The target is the TMV resistance protein N-like from Ziziphus jujuba, possibly a single domain of it.

Target sequence: MASSSSSPSSPPPPPPPPLSLPISLQQKHEIQENYDVFLSFRGEDTRHKFVSHLYAVLSAKHISTFMDDHELQVGDEIPLTLSQAIQNSKIGVIIFSKNYASSTWCLNELVEILECKKRNKLSVIIPIFYEIDPSDVRQQKRSYGVAFAELEERFKHRVEKVLQWRVALTDASNITGLNSTKSR

Starting minibinder: MKKKKEKKEEKKAEKEVKKVLKLIKKYKLDNKSKFIVAAAILAPFADDEKEFKKAIKKLEKKIK

Predicted complex (target, then binder):
């Protein structure tokens, strides 16, 4: 007989705890934390220097801060929970450093932060250039040029993604209004 | 020698904070947000957390 052929995947009469269909899901969609600050940074360059000190000071002032340093993550897409943290943050602080562009995780965070700003989910973006020339970020030169040579080879079958990362770096490097000479 | 180096770094940090605060003035940030930005700019100039906290206390007097 079809003894246990009833597939548990489709219509499982779940355990008698009745499925509050939507109610159970709504509890899983529960509270998204709201953050005052999302910190995007390359831990290799900055964690042992100032980022941990910054986080400590902000936390002591009860400023809710998301500090994401997932350099060992596999994959080229950020998870939904990270995307939700970004869009629920008021300020995105992006710390550009020598090896920021060597991390596809950082680059994908950057893209998401810029998209959230465009959609008015995030109020302001503050790029900080730590021991790196803003023009190198804007034009992907020097260490950023080296990083993109490697990215272009690694992602040669996804050229549009590499272009997206380049555009994001250029856009972010123009946000601070270092164009203070633009009158008119 | 240590005193002279310390004053030089302090002046550089103050200059950078003023520069960036002036540039972001158009964002009309509330005081919490101004503190966040100023702290982020100031942090790279501090040698350790203790010195950073001292610098932050000085800064708080100026941005209130």
């Amino acid at each position: 007989m079809a003894s246990s052929s009833s597939s548990p995947s489709s219509p499982p009469p779940p355990p008698p705890p009745p499925l509050s269909l939507p109610i159970s899901l709504q509890q899983k969609h529960e509270i998204q934390e709201n953050y005052d600050v999302f910190l995007s940074f390359r831990g290799e360059d900055t964690r042992h220097k100032f980022v941990s000190h910054l986080y400590a000071v902000l936390s002591a002032k009860h400023i809710s801060t998301f500090m994401d340093d997932h350099e060992l993550q596999v994959g080229d897409e950020i998870p939904l929970t990270l995307s939700q943290a970004i869009q629920n943050s008021k300020i995105g602080v992006i710390i550009f450093s020598k090896n920021y562009a060597s991390s596809t995780w950082c680059l994908n965070e950057l893209v998401e932060i810029l998209e959230c700003k465009k959609r008015n989910k995030l109020s302001v973006i503050i790029p900080i250039f730590y021991e790196i020339d803003p023009s190198d970020v804007r034009q992907q030169k020097r260490s950023y040029g080296v990083a993109f040579a490697e990215l272009e080879e690694r992602f040669k079958h996804r050229v549009e993604k590499v272009l997206q990362w380049r555009v994001a770096l250029t856009d972010a490097s123009n946000i601070t209004g270092l164009n203070s000479t633009k009158s008119r | 020698m240590k005193k002279k180096k310390e004053k030089k770094e302090e002046k550089k940090a103050e200059k950078e904070v003023k520069k960036v605060l002036k540039l972001i003035k158009k964002y009309k940030l509330d005081n919490k947000s101004k503190f966040i930005v100023a702290a982020a700019i100031l942090a790279p100039f501090a040698d350790d957390e203790k010195e950073f906290k001292k610098a932050i206390k000085k800064l708080e007097k100026k941005i209130k």

Every structure and every change in binding described here is a computational prediction, and none is confirmed by measurement.

## Candidate 1: positions 44, 49 and 56

Our model suggests that changing the binder's Pro44 to Ala, Glu49 to Lys and Ile56 to Val greatly hinders recognition of the target. In the starting design, Pro44 in the second helix rests against the target's Phe50 and Tyr130. In the third helix, Glu49 lies against the target's His53 and Ile56 grazes its Val57.

The candidate has no reliably placed complex, so its new contacts are unknown. Two side chains shrink and one reverses charge, and their effects cannot be separated. The starting design remains the current lead.

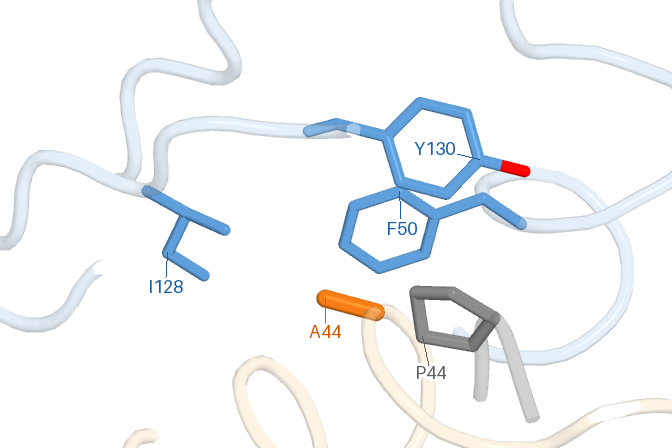
Pro44 to Ala near the target's Phe50, Ile128 and Tyr130, with the old side chain gray, the new one orange and target residues blue. In every panel, a dashed line is a polar contact in that particular model; only those that persist from model to model count as bonds in the text.

## Candidate 2: positions 40, 52 and 60

My guess from the modelling is that Ala40 to Gly, Phe52 to Leu and Glu60 to Asn together weaken binding. In the current lead, Ala40 in the second helix touches the target's Val93. From the third helix, Phe52 covers the target's His53, Leu54 and Val57, and Glu60 forms a salt bridge with its Lys61.

The substitutions remove a methyl group, an aromatic ring and a negative charge. Any of these losses could explain why the model no longer settles on a binding position, and none is kept.

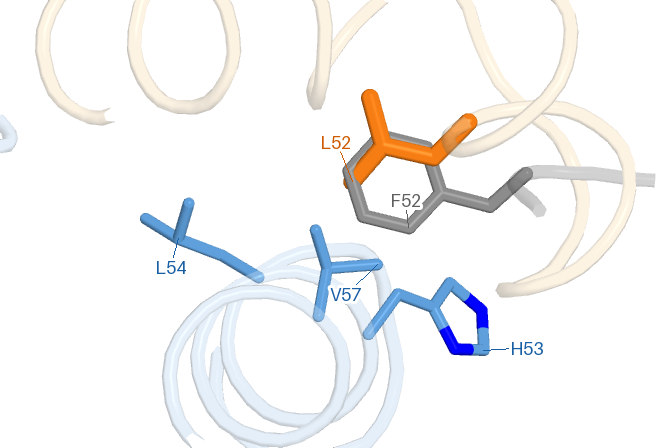
Phe52 to Leu beside the target's His53, Leu54 and Val57.

## Candidate 3: position 52

Following Phe52 to Ala, predicted binding is sharply reduced. This substitution isolates the ring that spans the target's His53, Leu54 and Val57, and without it no dependable complex emerges. Alanine's methyl group probably cannot cover so broad a patch of the target's helix, so the current lead keeps Phe52.

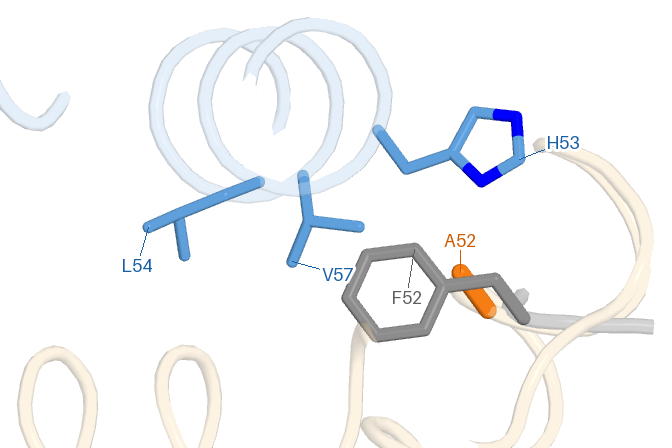
Phe52 to Ala, shown with the target's His53, Leu54 and Val57.

## Candidate 4: position 41

If I had to sum up the prediction for Ile41 to Tyr, it would be much better. Isoleucine at this second-helix position only brushes the target's Ile128. Tyrosine settles against the target's Ile126, on a strand, and Leu178, on a loop.

The longer side chain likely reaches nonpolar surface that the short, branched isoleucine leaves uncovered. This candidate becomes the current lead.

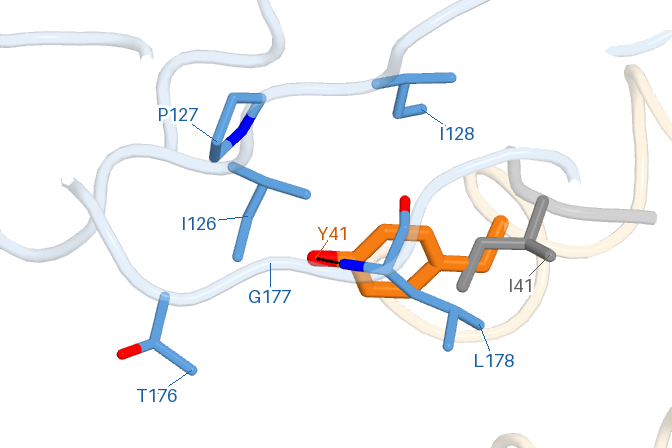
Ile41 to Tyr among the target's Ile126, Ile128 and Leu178.

## Candidate 5: positions 35, 36 and 39

Note on Phe35 to Arg, Ile36 to Leu and Ala39 to Leu: predicted binding goes down steeply. All three sit in the second helix. Phe35 normally nestles among the target's Val57, Leu58, Lys61 and Ile63, Ile36 meets its Val37, Ile63 and Ile91, and Ala39 just reaches its Leu54.

The model cannot place this candidate with confidence. Arginine's charge seems poorly suited to such a greasy patch, though the reshaped side chain at 36 or the added bulk at 39 may also matter. The current lead stands.

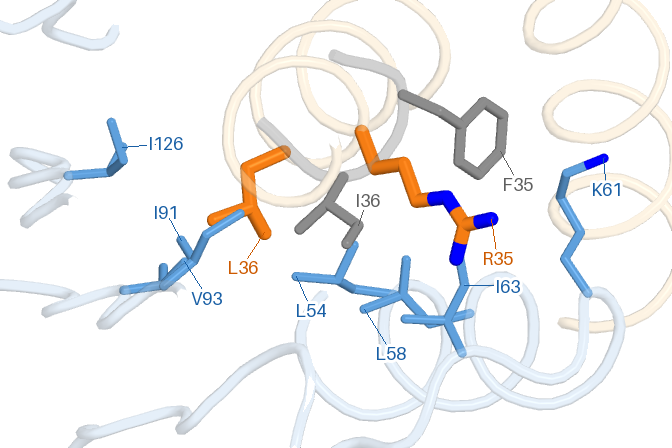
Ile36 to Leu and Phe35 to Arg, overlaid on the current lead's pose near the target's Leu58, Lys61, Ile63 and Ile91.

## Candidate 6: positions 27, 41 and 49

Our model suggests that Tyr27 to Phe, Tyr41 to Met and Glu49 to Val together have little effect on recognition. In the first helix, Phe27 makes lighter contact with the target's Val124 than tyrosine does. Met41 keeps the contact with the target's Leu178 and trades Ile126 for Gly177, while Val49 still leans on its His53.

Position 41 may therefore need reach and a nonpolar surface more than a ring, although opposing effects could be cancelling. The current lead is unchanged.

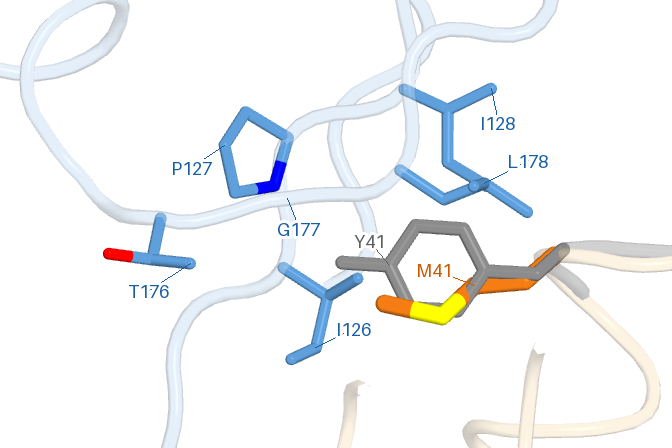
Tyr41 to Met next to the target's Ile126, Gly177 and Leu178.

## Candidate 7: positions 39, 43 and 56

My guess, going by the prediction, is that Ala39 to Pro, Ala43 to Leu and Ile56 to Glu weaken binding severely. In the current lead, Ala39 skims the target's Leu54, Ala43 in the same helix fits against its Phe50, and Ile56 rests on its Val57.

No convincing complex forms, and each substitution is suspect. Proline can kink a helix, leucine may crowd a spot that fits alanine, and glutamate puts a charge against a hydrophobic residue. All are dropped.

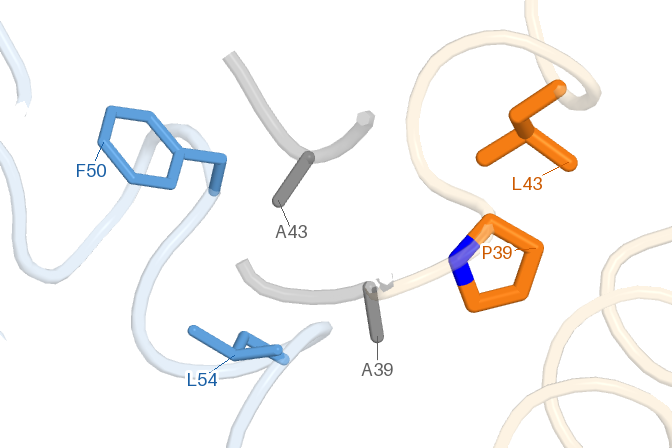
Ala43 to Leu and Ala39 to Pro, superimposed on the current lead's pose by the target's Phe50 and Leu54.

## Candidate 8: positions 26, 33 and 49

Following Lys26 to Asn, Ser33 to Tyr and Glu49 to Thr, modelled binding is reduced. Asn26 gives up a faint first-helix contact with the target's Thr176. Early in the second helix, Ser33 hydrogen bonds to the target's Lys90, whereas Tyr33 hydrogen bonds to its Asp36 and lies against Asp36, Lys90 and Ile91. Thr49 adds a hydrogen bond to the target's His53.

Elsewhere, the binder's Asp30 loses its salt bridge to the target's Lys90, and Phe35 loses touch with the target's Leu58. The new contacts may come at the cost of more useful ones, and the candidate is set aside.

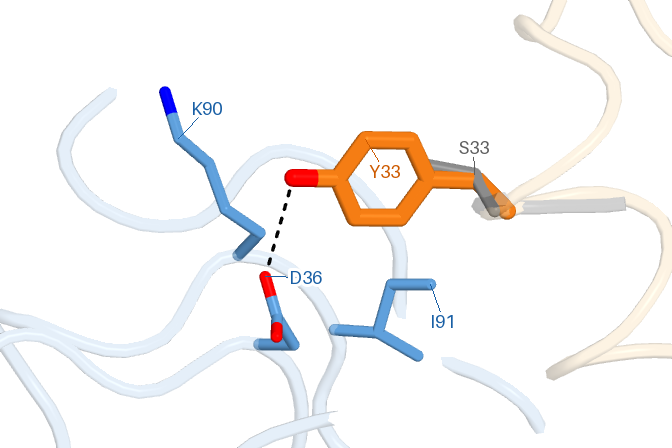
Ser33 to Tyr beside the target's Asp36, Lys90 and Ile91.

## Candidate 9: position 49

If I had to sum up the computed effect of Glu49 to Lys in a word, it would be worse. Lysine lies against the target's His53 as glutamate does, and the binder's Lys32 even gains packing against the target's Asp36. These contacts do not explain the decline. The current lead retains Glu49.

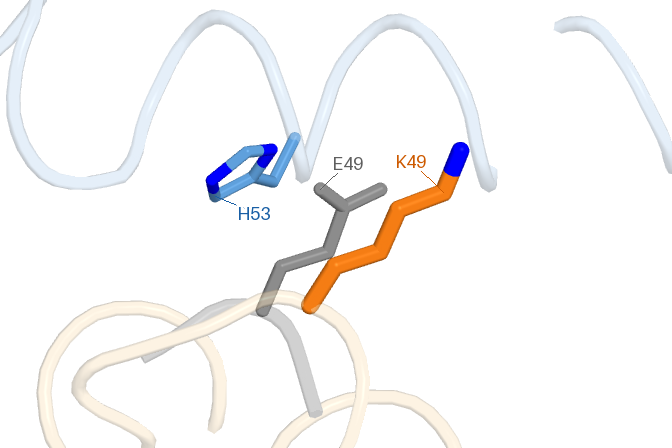
Glu49 to Lys alongside the target's His53.

## Candidate 10: positions 44, 49 and 60

Note on Pro44 to Gly, Glu49 to Lys and Glu60 to Asp: predicted binding goes up. In the current lead, Pro44 presses on the target's Phe50 and Ile128, while Gly44 only lightly touches its Phe50, Tyr130 and Ser180. Lys49 stays on the target's His53, and the shorter Asp60 preserves the salt bridge to its Lys61.

Other contacts shift too. The binder's Ile24 now meets the target's Leu178, and Lys32 and Ile36 both lie against the target's Asp36. Ser33 loses its hydrogen bond to the target's Lys90, and Ala40 leaves the target's Val93.

Replacing rigid proline may let the second helix seat differently. Since Lys49 alone is unfavorable, the gain plausibly involves Gly44, Asp60 or the combination, but neither is tested alone. All three carry forward in the new current lead.

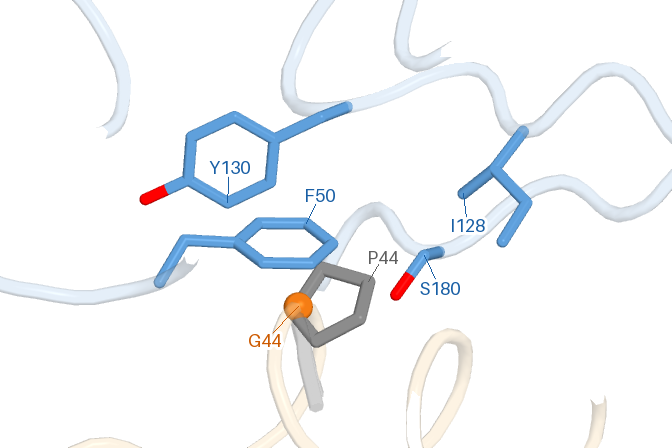
Pro44 to Gly near the target's Phe50, Ile128, Tyr130 and Ser180.

## Candidate 11: positions 43, 48 and 54

Our model suggests that Ala43 to Gly, Asp48 to His and Lys54 to Leu hinder recognition. Gly43 retains only a trace of alanine's contact with the target's Phe50. In the binder's loop, His48 loses aspartate's slight contact with the target's His53. Binder position 54, in the third helix, has no lasting contact with either side chain.

The binder's Phe45 also comes away from the target's Lys182. Looser packing around the end of the second helix is a plausible cause, and the current lead stays.

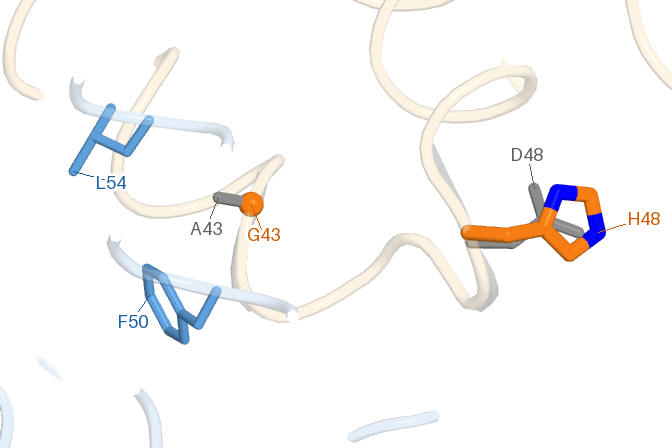
Ala43 to Gly and Asp48 to His, shown with the target's Phe50 and Leu54.

## Candidate 12: positions 23, 33 and 43

My guess from the computed result is that Leu23 to Val, Ser33 to Glu and Ala43 to Gly weaken binding. The shorter Val23 in the first helix no longer holds the target's Leu178. Glu33 touches the target's Ile91 as serine does, and Gly43 again only skims its Phe50.

The binder's Lys26, Asp30 and Ala40 also lose their respective contacts with the target's Thr176, Lys90 and Leu54. The losses are too scattered to blame on one substitution, and none is adopted.

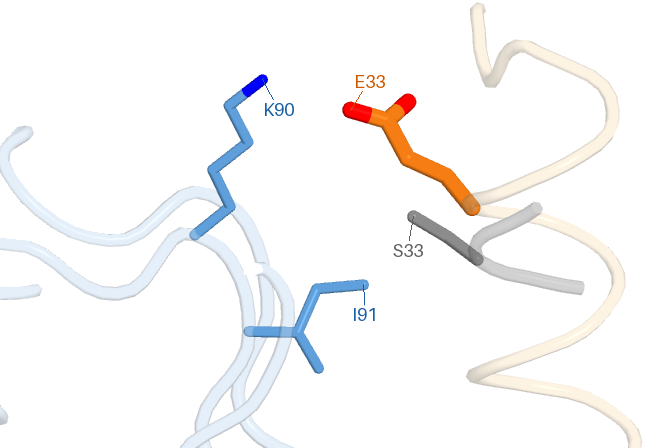
Ser33 to Glu by the target's Lys90 and Ile91.

## Candidate 13: positions 23, 33 and 45

Following Leu23 to Val, Ser33 to Glu and Phe45 to Met, binding is predicted to be reduced. This time Val23 keeps contact with the target's Leu178, and Glu33 gains a salt bridge to its Lys90. Phe45, late in the second helix, lies against the target's Ser180 and Lys182 and makes a backbone hydrogen bond to Ser180. Met45 maintains none of this.

The binder's Ile24, Lys26 and Tyr27 also lose packing against the target's Leu178, Thr176 and Ile126, respectively. The added salt bridge apparently cannot offset a looser grip on this loop, so the current lead remains.

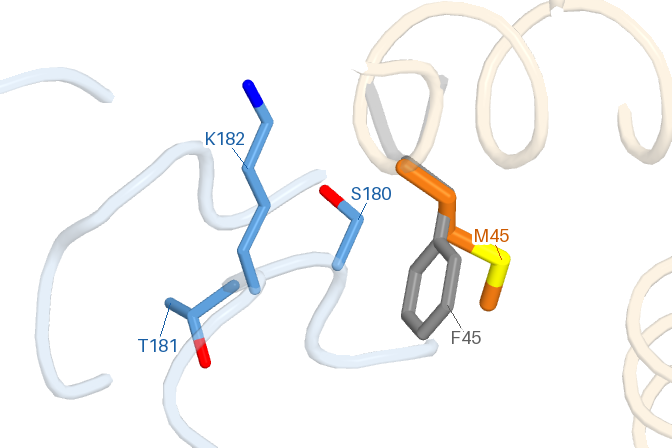
Phe45 to Met beside the target's Ser180, Thr181 and Lys182.

## Candidate 14: positions 9, 43 and 45

If I had to sum up the prediction for Glu9 to Ile, Ala43 to Leu and Phe45 to Leu, it would be much worse. Glu9 in the first helix has no persistent target contact, whereas Ala43 meets the target's Phe50 and Phe45 holds its Ser180 and Lys182.

The candidate has no trustworthy pose and is discarded. Both candidates containing Leu43 end this way, which hints at crowding against the target's Phe50, though each carries other substitutions.

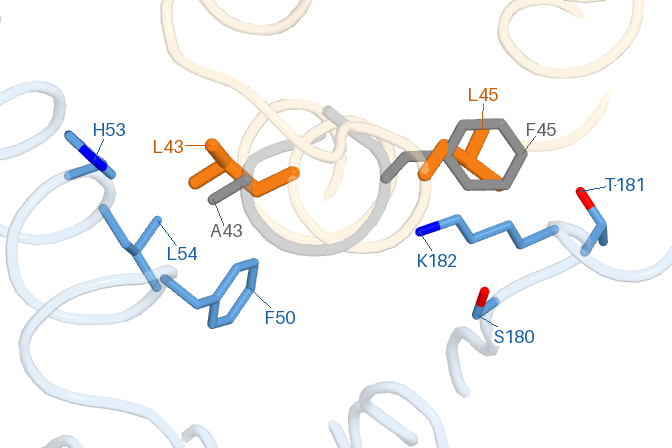
Ala43 to Leu and Phe45 to Leu near the target's Phe50, Ser180 and Lys182.

## Candidate 15: position 33

Note on Ser33 to Glu: predicted binding goes down. Glutamate keeps serine's contact with the target's Ile91 but forms no salt bridge here. The binder's Ile36 loses the target's Asp36 and Ile91, and Tyr41 loses its backbone hydrogen bond to the target's Ser180.

A larger side chain may unsettle the second helix, which would also fit the earlier candidates with Tyr33 or Glu33. The current lead keeps serine.

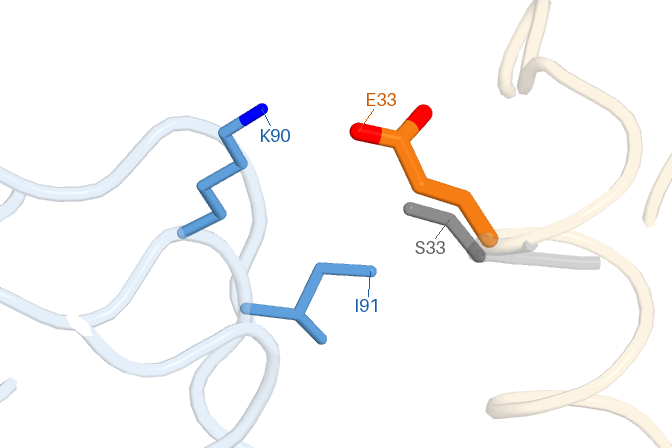
Ser33 to Glu, shown with the target's Lys90 and Ile91.

## Candidate 16: position 36

Our model suggests that Ile36 to Arg greatly hinders recognition. Isoleucine fits among the target's Asp36, Val37, Ile63 and Ile91, and with arginine the binder has no reliable placement. Despite the nearby aspartate, this pocket is mostly hydrophobic and probably cannot accommodate a long, charged side chain. Ile36 stays.

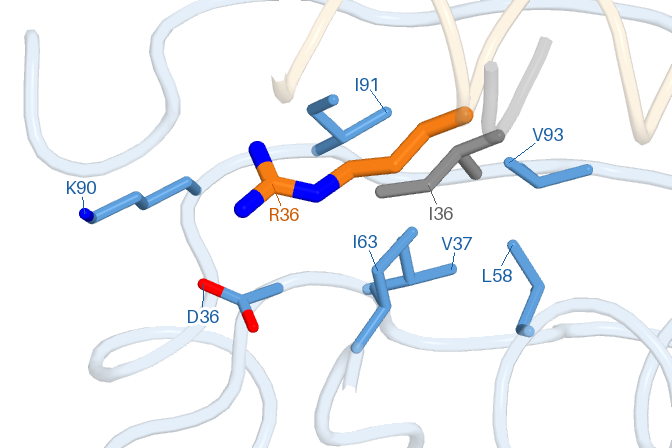
Ile36 to Arg among the target's Asp36, Val37, Ile63 and Ile91.

## What the predictions favor

The best design overall is candidate 10, which carries Ile41 to Tyr, Pro44 to Gly, Glu49 to Lys and Glu60 to Asp. It is predicted to bind much better than the starting design, with a confidently modelled interface.

Final sequence: MKKKKEKKEEKKAEKEVKKVLKLIKKYKLDNKSKFIVAAAYLAGFADDKKEFKKAIKKLDKKIK

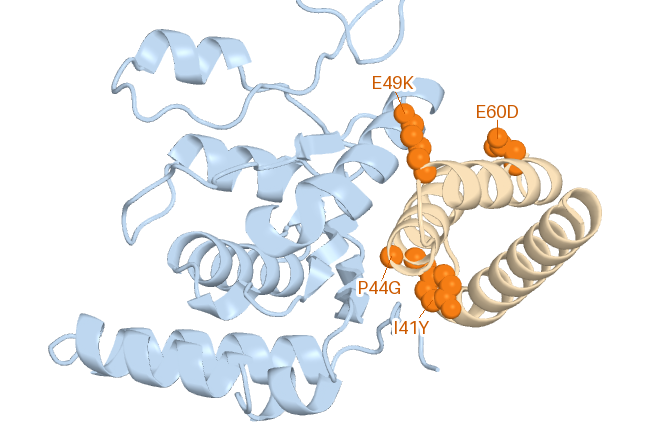
The whole final complex, with the target pale blue, the binder pale orange and the side chains that differ from the start as orange spheres.

The predictions favor a hydrophobic core supplied by the binder's second and third helices. Single substitutions support a broad ring at 52 over the target's His53, Leu54 and Val57, a nonpolar residue such as isoleucine at 36, and tyrosine at 41 reaching the target's Leu178, where methionine may also serve. Combined substitutions give weaker support for phenylalanine at 35 by the target's Leu58 and Ile63, and at 45 by its Ser180 and Lys182.

Small residues appear to suit the closer approaches: serine at 33, alanine at 43 and, in its tested combination, glycine at 44. Around the edge, the binder's Leu23 and Ile24 cover the target's Leu178, while Asp30, Lys32, Asp47 and Asp60 pair with the target's Lys90, Asp36, Lys182 and Lys61, respectively.

The predictions argue against putting charges into the hydrophobic core, trimming its aromatic rings, enlarging position 33, or making position 43 larger or smaller. They also discourage adding a hydrogen bond or salt bridge when established packing is lost along with it.